# Substitutions in a minibinder against a gene transfer agent family protein

The target is a gene transfer agent family protein from Pseudomonadota.

Target sequence: MANRLRGESEITLGGVTYRLRPTFAAIMEIEDRLGGVVPLAVRAARGEFGLKDLTVIVWATLNAVEGQKLELAAVGDFILERGIAETTPMVRDVLTQILGGSHDGG

Starting binder sequence: MSLKEEILEIFKKIVDKFVEEAKENYGNFDPDFLKKNVKALIQFSLDIFFLVYLPDIDDEEDKEELKDEILKKLNKYIDEKFKEKFQ

A model of the two together, with the target as the first chain:
């Protein structure tokens, strides 16, 4: 059962609401910058996780949606402005989708 | 030592690190804002810890209960550390 709400998280940055879509291309972009997603999850579970990690995950999944584009640095600045606490639930949901192996399509 | 106590001990050390980093790097910020962020990071790490290391707990309700108990204790510990460090 395909549910677009299940395959998409949202985040509001700078007053604009963006969709986050963990496509294969987005996952590859995450891995290029942060290392494999399993090692990433392992270090996150140890508290070895910070703003760069949150920023890359949001940025890659945000830019994977047609019609959405932000620069990496701009996403980082927006996350700092909004606060890390407003961002972690969306990143948790994205990582859960990636690690759970449920790929409903791009 | 029980599984709950083992996980709690691991995460208290992570809390100590996050609180010290908050004090060292962002000591001029509103302590309530910093505390909210530390709590969010701890919850995030704990969620991922359960995903990575505890996938084999058969009863999802028992897993959530364990996580909720640990989180309540960690949030109280965070409150105490912030009073100690930011007073």
């Amino acid at each position: 059962m395909a549910n677009r709400l299940r395959g998409e998280s949202e985040i509001t940055l700078g007053g604009v609401t963006y969709r986050l879509r963990p496509t294969f291309a987005a996952i590859m972009e995450i891995e290029d910058r942060l290392g494999g997603v399993v090692p990433l999850a392992v270090r996150a579970a140890r508290g070895e996780f910070g703003l760069k990690d949150l920023t890359v995950i949001v940025w890659a999944t945000l830019n994977a949606v047609e019609g959405q584009k932000l620069e990496l640095a701009a996403v980082g600045d927006f996350i700092l402005e909004r606060g890390i606490a407003e961002t972690t639930p969306m990143v948790r949901d994205v990582l859960t989708q990636i690690l759970g192996g449920s790929h409903d399509g791009g | 030592m029980s599984l709950k106590e083992e996980i709690l001990e691991i995460f208290k050390k992570i809390v100590d690190k996050f609180v010290e980093e908050a004090k060292e790097n962002y000591g001029n910020f509103d302590p309530d804002f910093l505390k909210k962020n530390v709590k969010a990071l701890i919850q995030f790490s704990l969620d991922i810890f359960f995903l990575v290391y505890l996938p084999d707990i058969d009863d999802e309700e028992d897993k959530e209960e364990l996580k909720d108990e640990i989180l309540k204790k960690l949030n109280k510990y965070i409150d105490e550390k912030f009073k100690e460090k930011f007073q």

All structures and changes in binding described here are computed predictions, not laboratory measurements.

## Step 1: F49Y

The binder bearing F49Y is predicted to perform like the starting design, which remains the incumbent. Binder position 49, in helix 2, rests against target A45 with either ring, and the added hydroxyl finds no new partner.

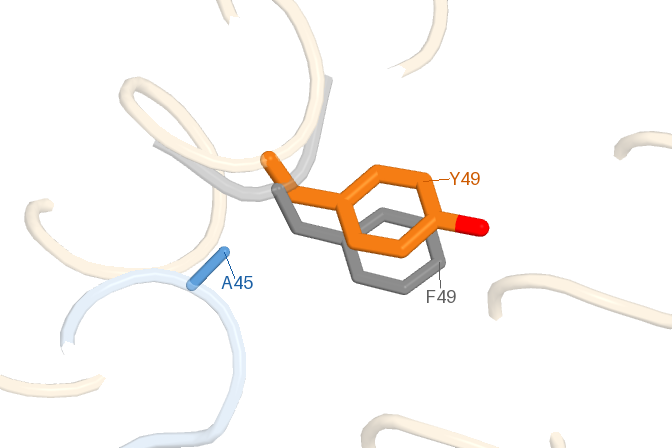
F49Y beside target A45, with the old side chain in gray, the new one in orange and the target in blue. Each close-up shows one of several predicted models, with close polar atoms joined by dashes; the description keeps to bonds found in a majority of the models.

## Step 2: D47W

The modelled effect of D47W is to weaken binding sharply. Binder D47, in helix 2, lies against target R92 and forms a salt bridge with it. Tryptophan still touches R92 and also reaches target T96, but the extra surface apparently cannot replace the charge pair.

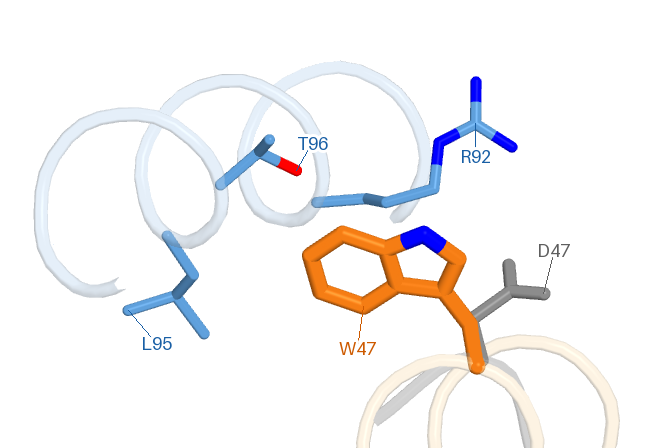
D47W with target R92, L95 and T96.

## Step 3: F44W

The F44W variant is expected to lose much of its affinity. Binder F44, in helix 2, sits among target F49, T88, V91, R92 and L95. The variant cannot be placed reliably on the target, possibly because this largely nonpolar pocket has room for a phenyl ring but not an indole.

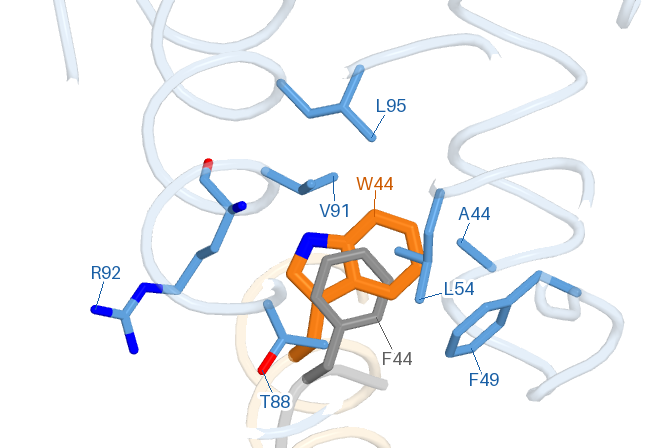
F44W with target residues including F49, T88, V91, R92 and L95.

## Step 4: I14M

I14M seems not to matter for predicted binding and is not retained. Binder I14, in helix 1, leans on target R46. Methionine keeps that contact and extends to target G47, while binder F33 loses touch with target G83.

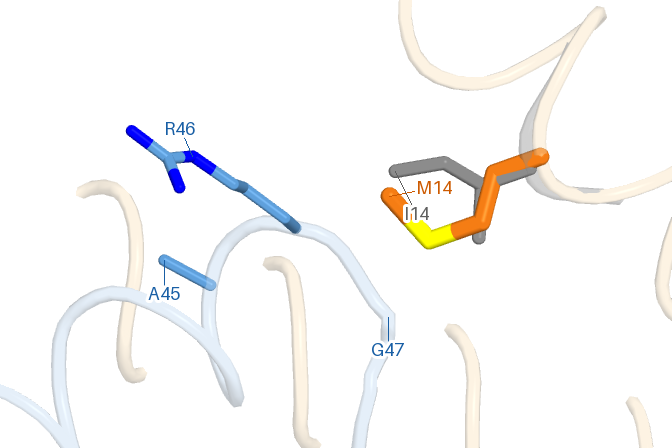
I14M with target A45, R46 and G47.

## Step 5: N37D

The binder bearing N37D is predicted to outperform the incumbent and replaces it. Binder N37, in helix 2, touches target I84 and hydrogen bonds to the backbone of target A85. Aspartate keeps the bond but not the I84 contact. Elsewhere, binder L51 gains target T96, while binder F33 and Y53 lose target G83 and A45, respectively. Target A85 lies near the start of a helix, where exposed backbone NH groups may favor a carboxylate over a neutral amide.

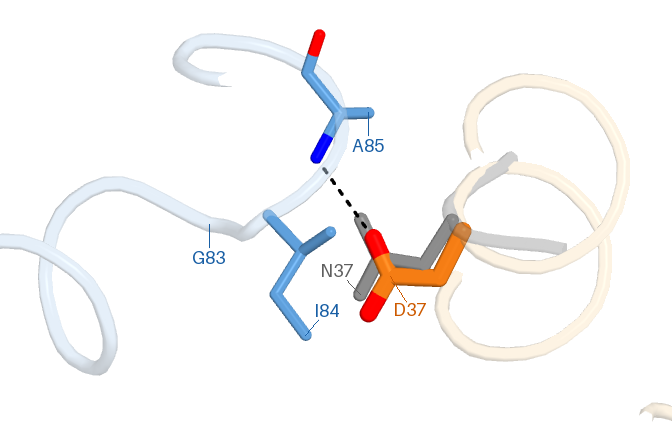
N37D with target G83, I84 and A85.

## Step 6: Q43S

The computed effect of Q43S is to weaken binding. Neither residue at binder position 43, in helix 2, makes lasting contact with the target, so the contacts do not explain the loss.

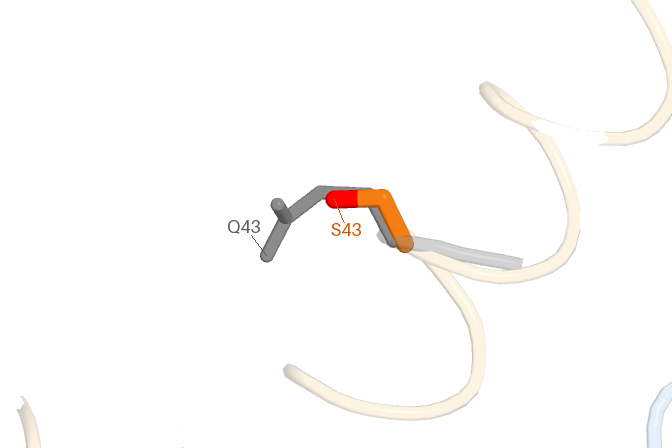
Q43S, with no target residue near enough to be drawn.

## Step 7: F49Y

The F49Y variant, now built on N37D, is expected to keep the affinity of the incumbent and is not adopted. Both rings again meet target A45, suggesting that the hydroxyl adds little in either background.

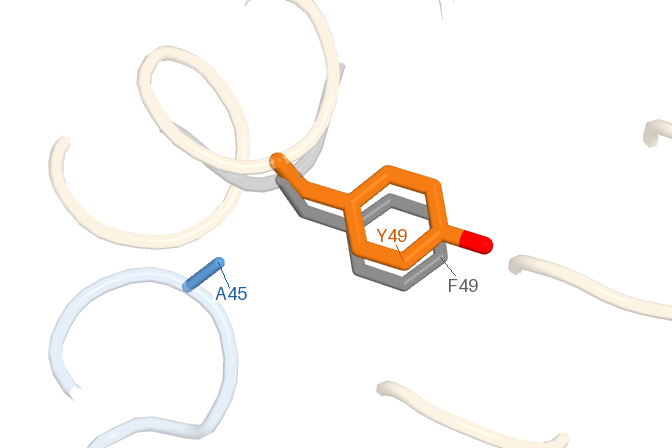
F49Y with target A45.

## Step 8: I14E

I14E seems to hurt predicted binding. Glutamate lies against target R46, as isoleucine does, but forms no salt bridge. The loss comes despite new hydrogen bonds from binder S45 to the backbone of target A45 and G47. Since methionine is tolerated, this position may prefer a nonpolar side chain alongside the arginine.

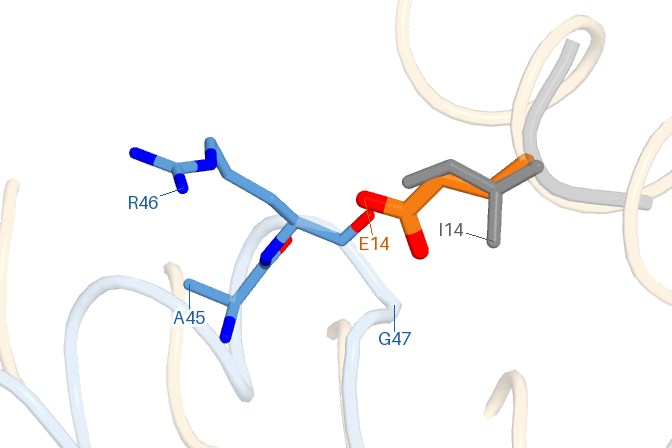
I14E with target A45, R46 and G47.

## Step 9: F18T

The binder bearing F18T is predicted to perform like the incumbent, which stands. Binder F18, in helix 1, covers target G47 and F49, whereas threonine has no persistent contact. Binder K17 loses its hydrogen bond to the target G47 backbone, and binder L41 and F44 lose target F49 and L95, respectively. Binder D37 gains target I84, but it is unclear why the losses cost so little.

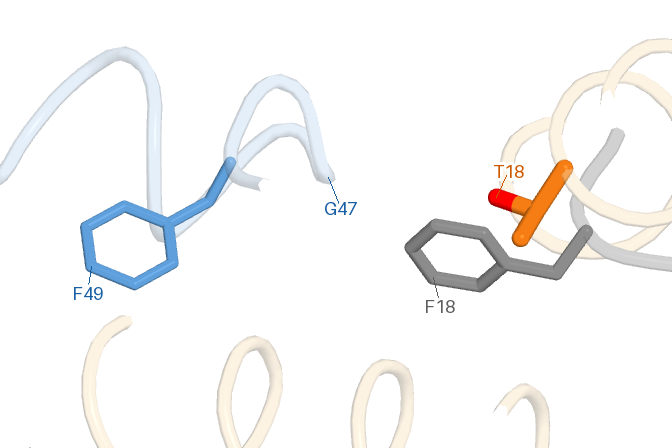
F18T with target G47 and F49.

## Step 10: D37V

The modelled effect of D37V is to weaken binding. The hydrogen bond from binder D37 to the target A85 backbone disappears, and valine only grazes target I84 and A85. Together with step 5, this suggests that the site rewards a hydrogen bond acceptor, preferably a charged one.

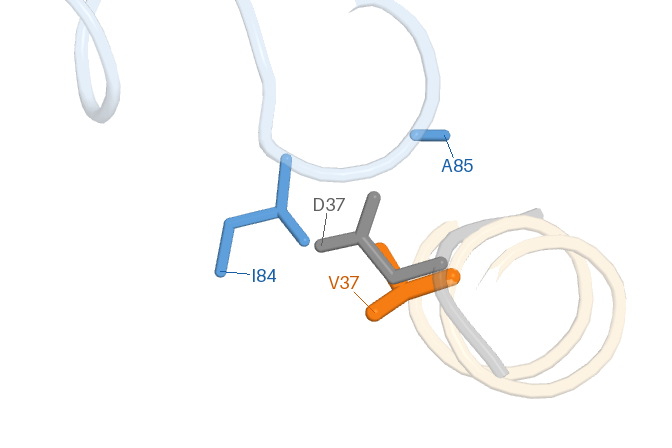
D37V with target I84 and A85.

## Step 11: L41I

The L41I variant is expected to suffer a large loss of affinity. Binder L41, in helix 2, spans target F49 and I84. Isoleucine retains only I84, and the bond from binder K17 to target G47 is lost. Branching nearer the backbone may fit poorly here. The same contacts vanish without penalty in step 9, however, so they alone do not explain the drop.

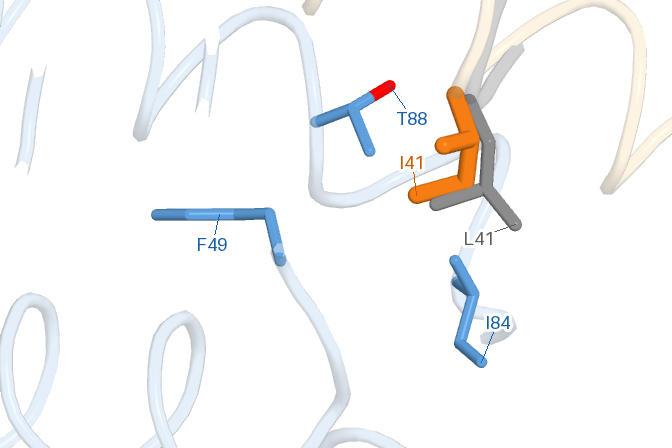
L41I with target F49, I84 and T88.

## Step 12: I48F

I48F seems to help predicted binding and joins N37D in the incumbent. Binder I48, in helix 2, contacts target A41, A45 and L95, to which phenylalanine adds target A44 and R92. The ring plausibly fills the space beside the small alanines more completely. Farther away, binder Y26 gains target L80 and binder F33 gains target R82 and G83. Binder F44 gives up target L95, and binder L51 gives up target T96 and L99.

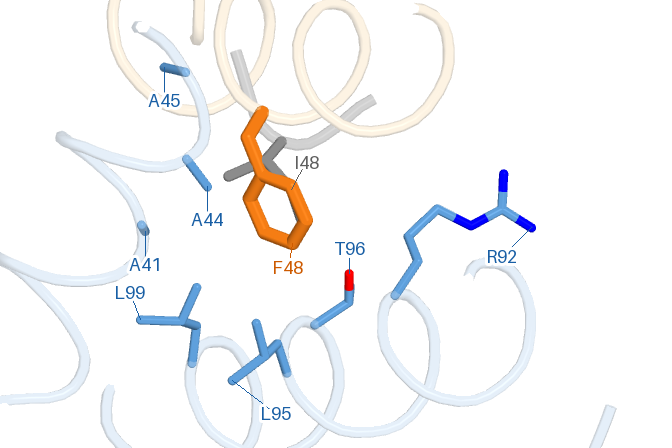
I48F with target residues including A41, A44, A45, R92 and L95.

## Step 13: F29M+Y53R

The binder bearing F29M+Y53R is predicted to underperform the incumbent. Binder F29, in a loop, touches target L80, a contact that methionine does not hold. Binder Y53, in helix 2, rests on target A45 and hydrogen bonds to target R46, while arginine merely brushes them, perhaps repelled by the like charge. Binder Y26 and V52 also lose target L80 and A45, respectively. Neither substitution can be singled out as the cause.

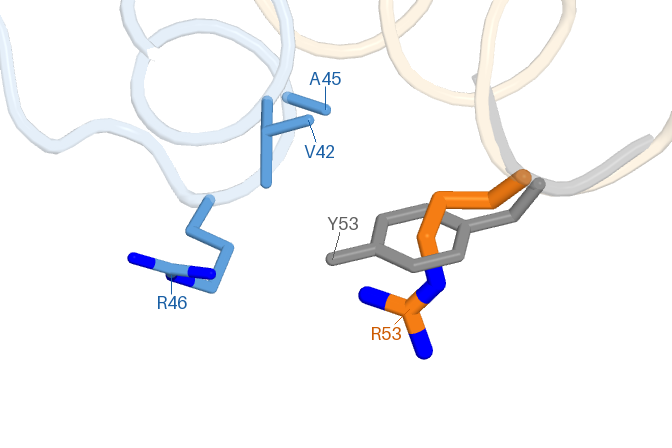
Y53R with target V42, A45 and R46.

## Step 14: F18L

The computed effect of F18L is to weaken binding. Binder F18 lies against target G47, which leucine scarcely reaches. Binder K17 loses its bond to that glycine, and binder Y26 and F33 lose target L80 and R82, respectively. Threonine is tolerated here before I48F, so the penalty may reflect the changed background or the shape of leucine more than a strict need for a ring.

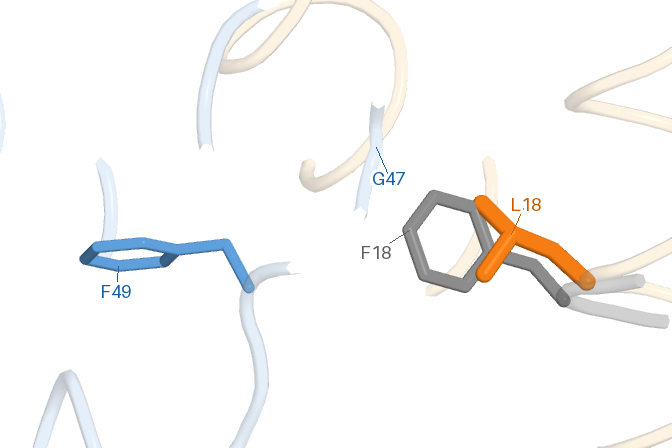
F18L with target G47 and F49.

## Step 15: K36F+L41I

The K36F+L41I variant is expected to bind far more weakly. In the incumbent, binder K36 in helix 2 skims target A85, and binder L41 bridges target F49 and I84. The variant yields no dependable bound arrangement. L41I alone is very damaging in step 11 and may suffice as an explanation, leaving the effect of K36F unknown.

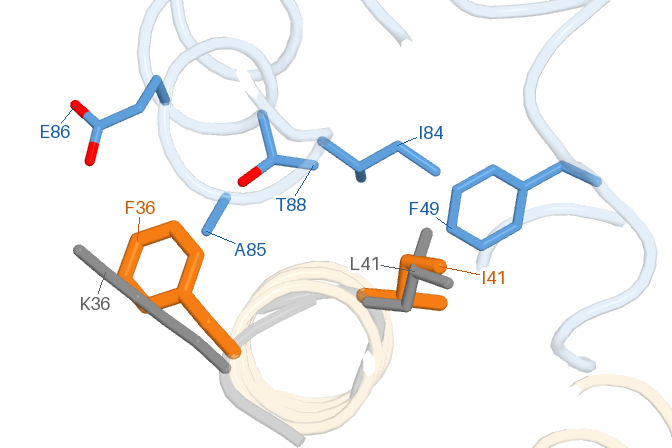
K36F+L41I laid onto the earlier design's pose, with target F49, I84, A85, E86 and T88.

## Step 16: F33I+V52F

F33I+V52F seems to hurt predicted binding. Both positions lie in binder helix 2. F33 meets target R82 and G83, whereas isoleucine holds no stable contact. Binder V52 nestles against target A41, V42 and A45, whereas phenylalanine touches target A41 and L99. Binder F48 also cedes target A44 to binder F44. Lost reach at position 33, crowding at position 52 or both could be responsible.

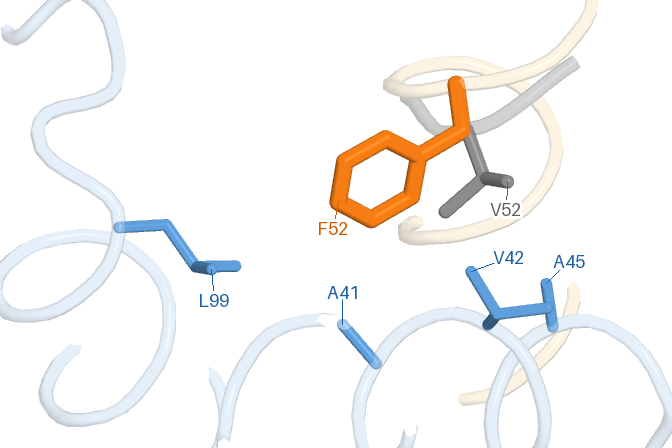
V52F with target A41, V42, A45 and L99.

## Step 17: K13P+K36R

The binder bearing K13P+K36R is predicted to outperform the incumbent, and both substitutions are carried forward. Binder position 13, in helix 1, has no sustained target contact before or after. At binder position 36, a glancing contact with target A85 gives way to a salt bridge with target E86. The longer reach of arginine is a plausible source of the gain, but neither substitution is tested alone, and proline may alter helix 1.

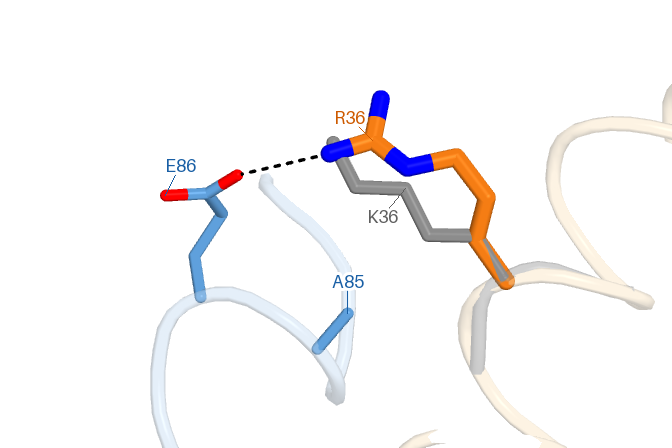
K36R with target A85 and E86.

## Step 18: F33E+F48L

The modelled effect of F33E+F48L is to weaken binding. Glutamate at binder position 33 forfeits target R82 and G83. Leucine at binder position 48 keeps target A44 and A45 but loses A41, R92, L95 and L99. The salt bridge from binder R36 to target E86 also disappears. Reduced aromatic coverage is a likely cause, though the share of each substitution is unresolved.

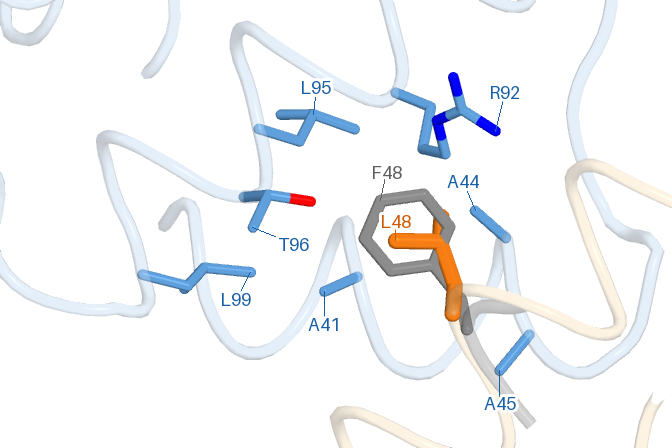
F48L with target residues including A41, A44, A45, R92, L95 and L99.

## K13P+K36R+N37D+I48F

The best design overall carries these four substitutions and is predicted to bind far better than the starting design, with a confidently modelled interface.

Final binder sequence: MSLKEEILEIFKPIVDKFVEEAKENYGNFDPDFLKRDVKALIQFSLDFFFLVYLPDIDDEEDKEELKDEILKKLNKYIDEKFKEKFQ

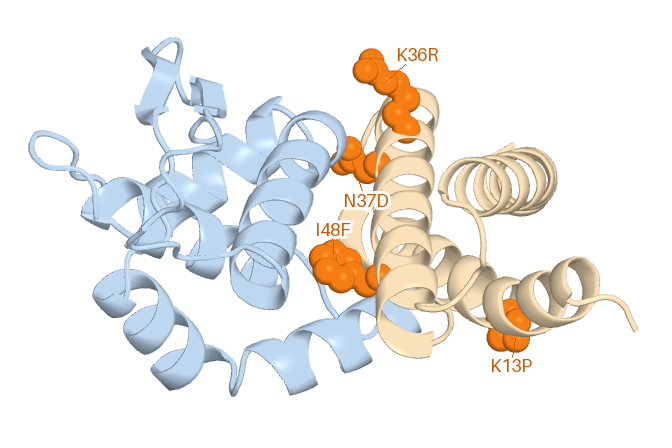
The final complex, with the target in pale blue, the binder in pale orange and the side chains that differ from the start as orange spheres.

The predictions favor a binder whose helix 2 presents a closely fitted nonpolar face. At its center are leucine at position 41 against target F49 and I84, phenylalanine at 44 among target F49, T88, V91 and R92, and phenylalanine at 48 spanning from target A41, A44 and A45 to L95 and L99. Binder F33, V52 and Y53 extend this face, although their support comes only from paired substitutions. On helix 1, a nonpolar residue at 14 suits target R46, and phenylalanine at 18 is preferred over leucine beside target G47.

Around this core, the predictions favor charged side chains with specific partners: aspartate at binder position 37 for the backbone of target I84 and A85, aspartate at 47 for target R92, and probably arginine at 36 for target E86. They most strongly disfavor tryptophan at binder position 44 or 47 and isoleucine at 41, and they also argue against valine at 37, glutamate at 14 and serine at 43.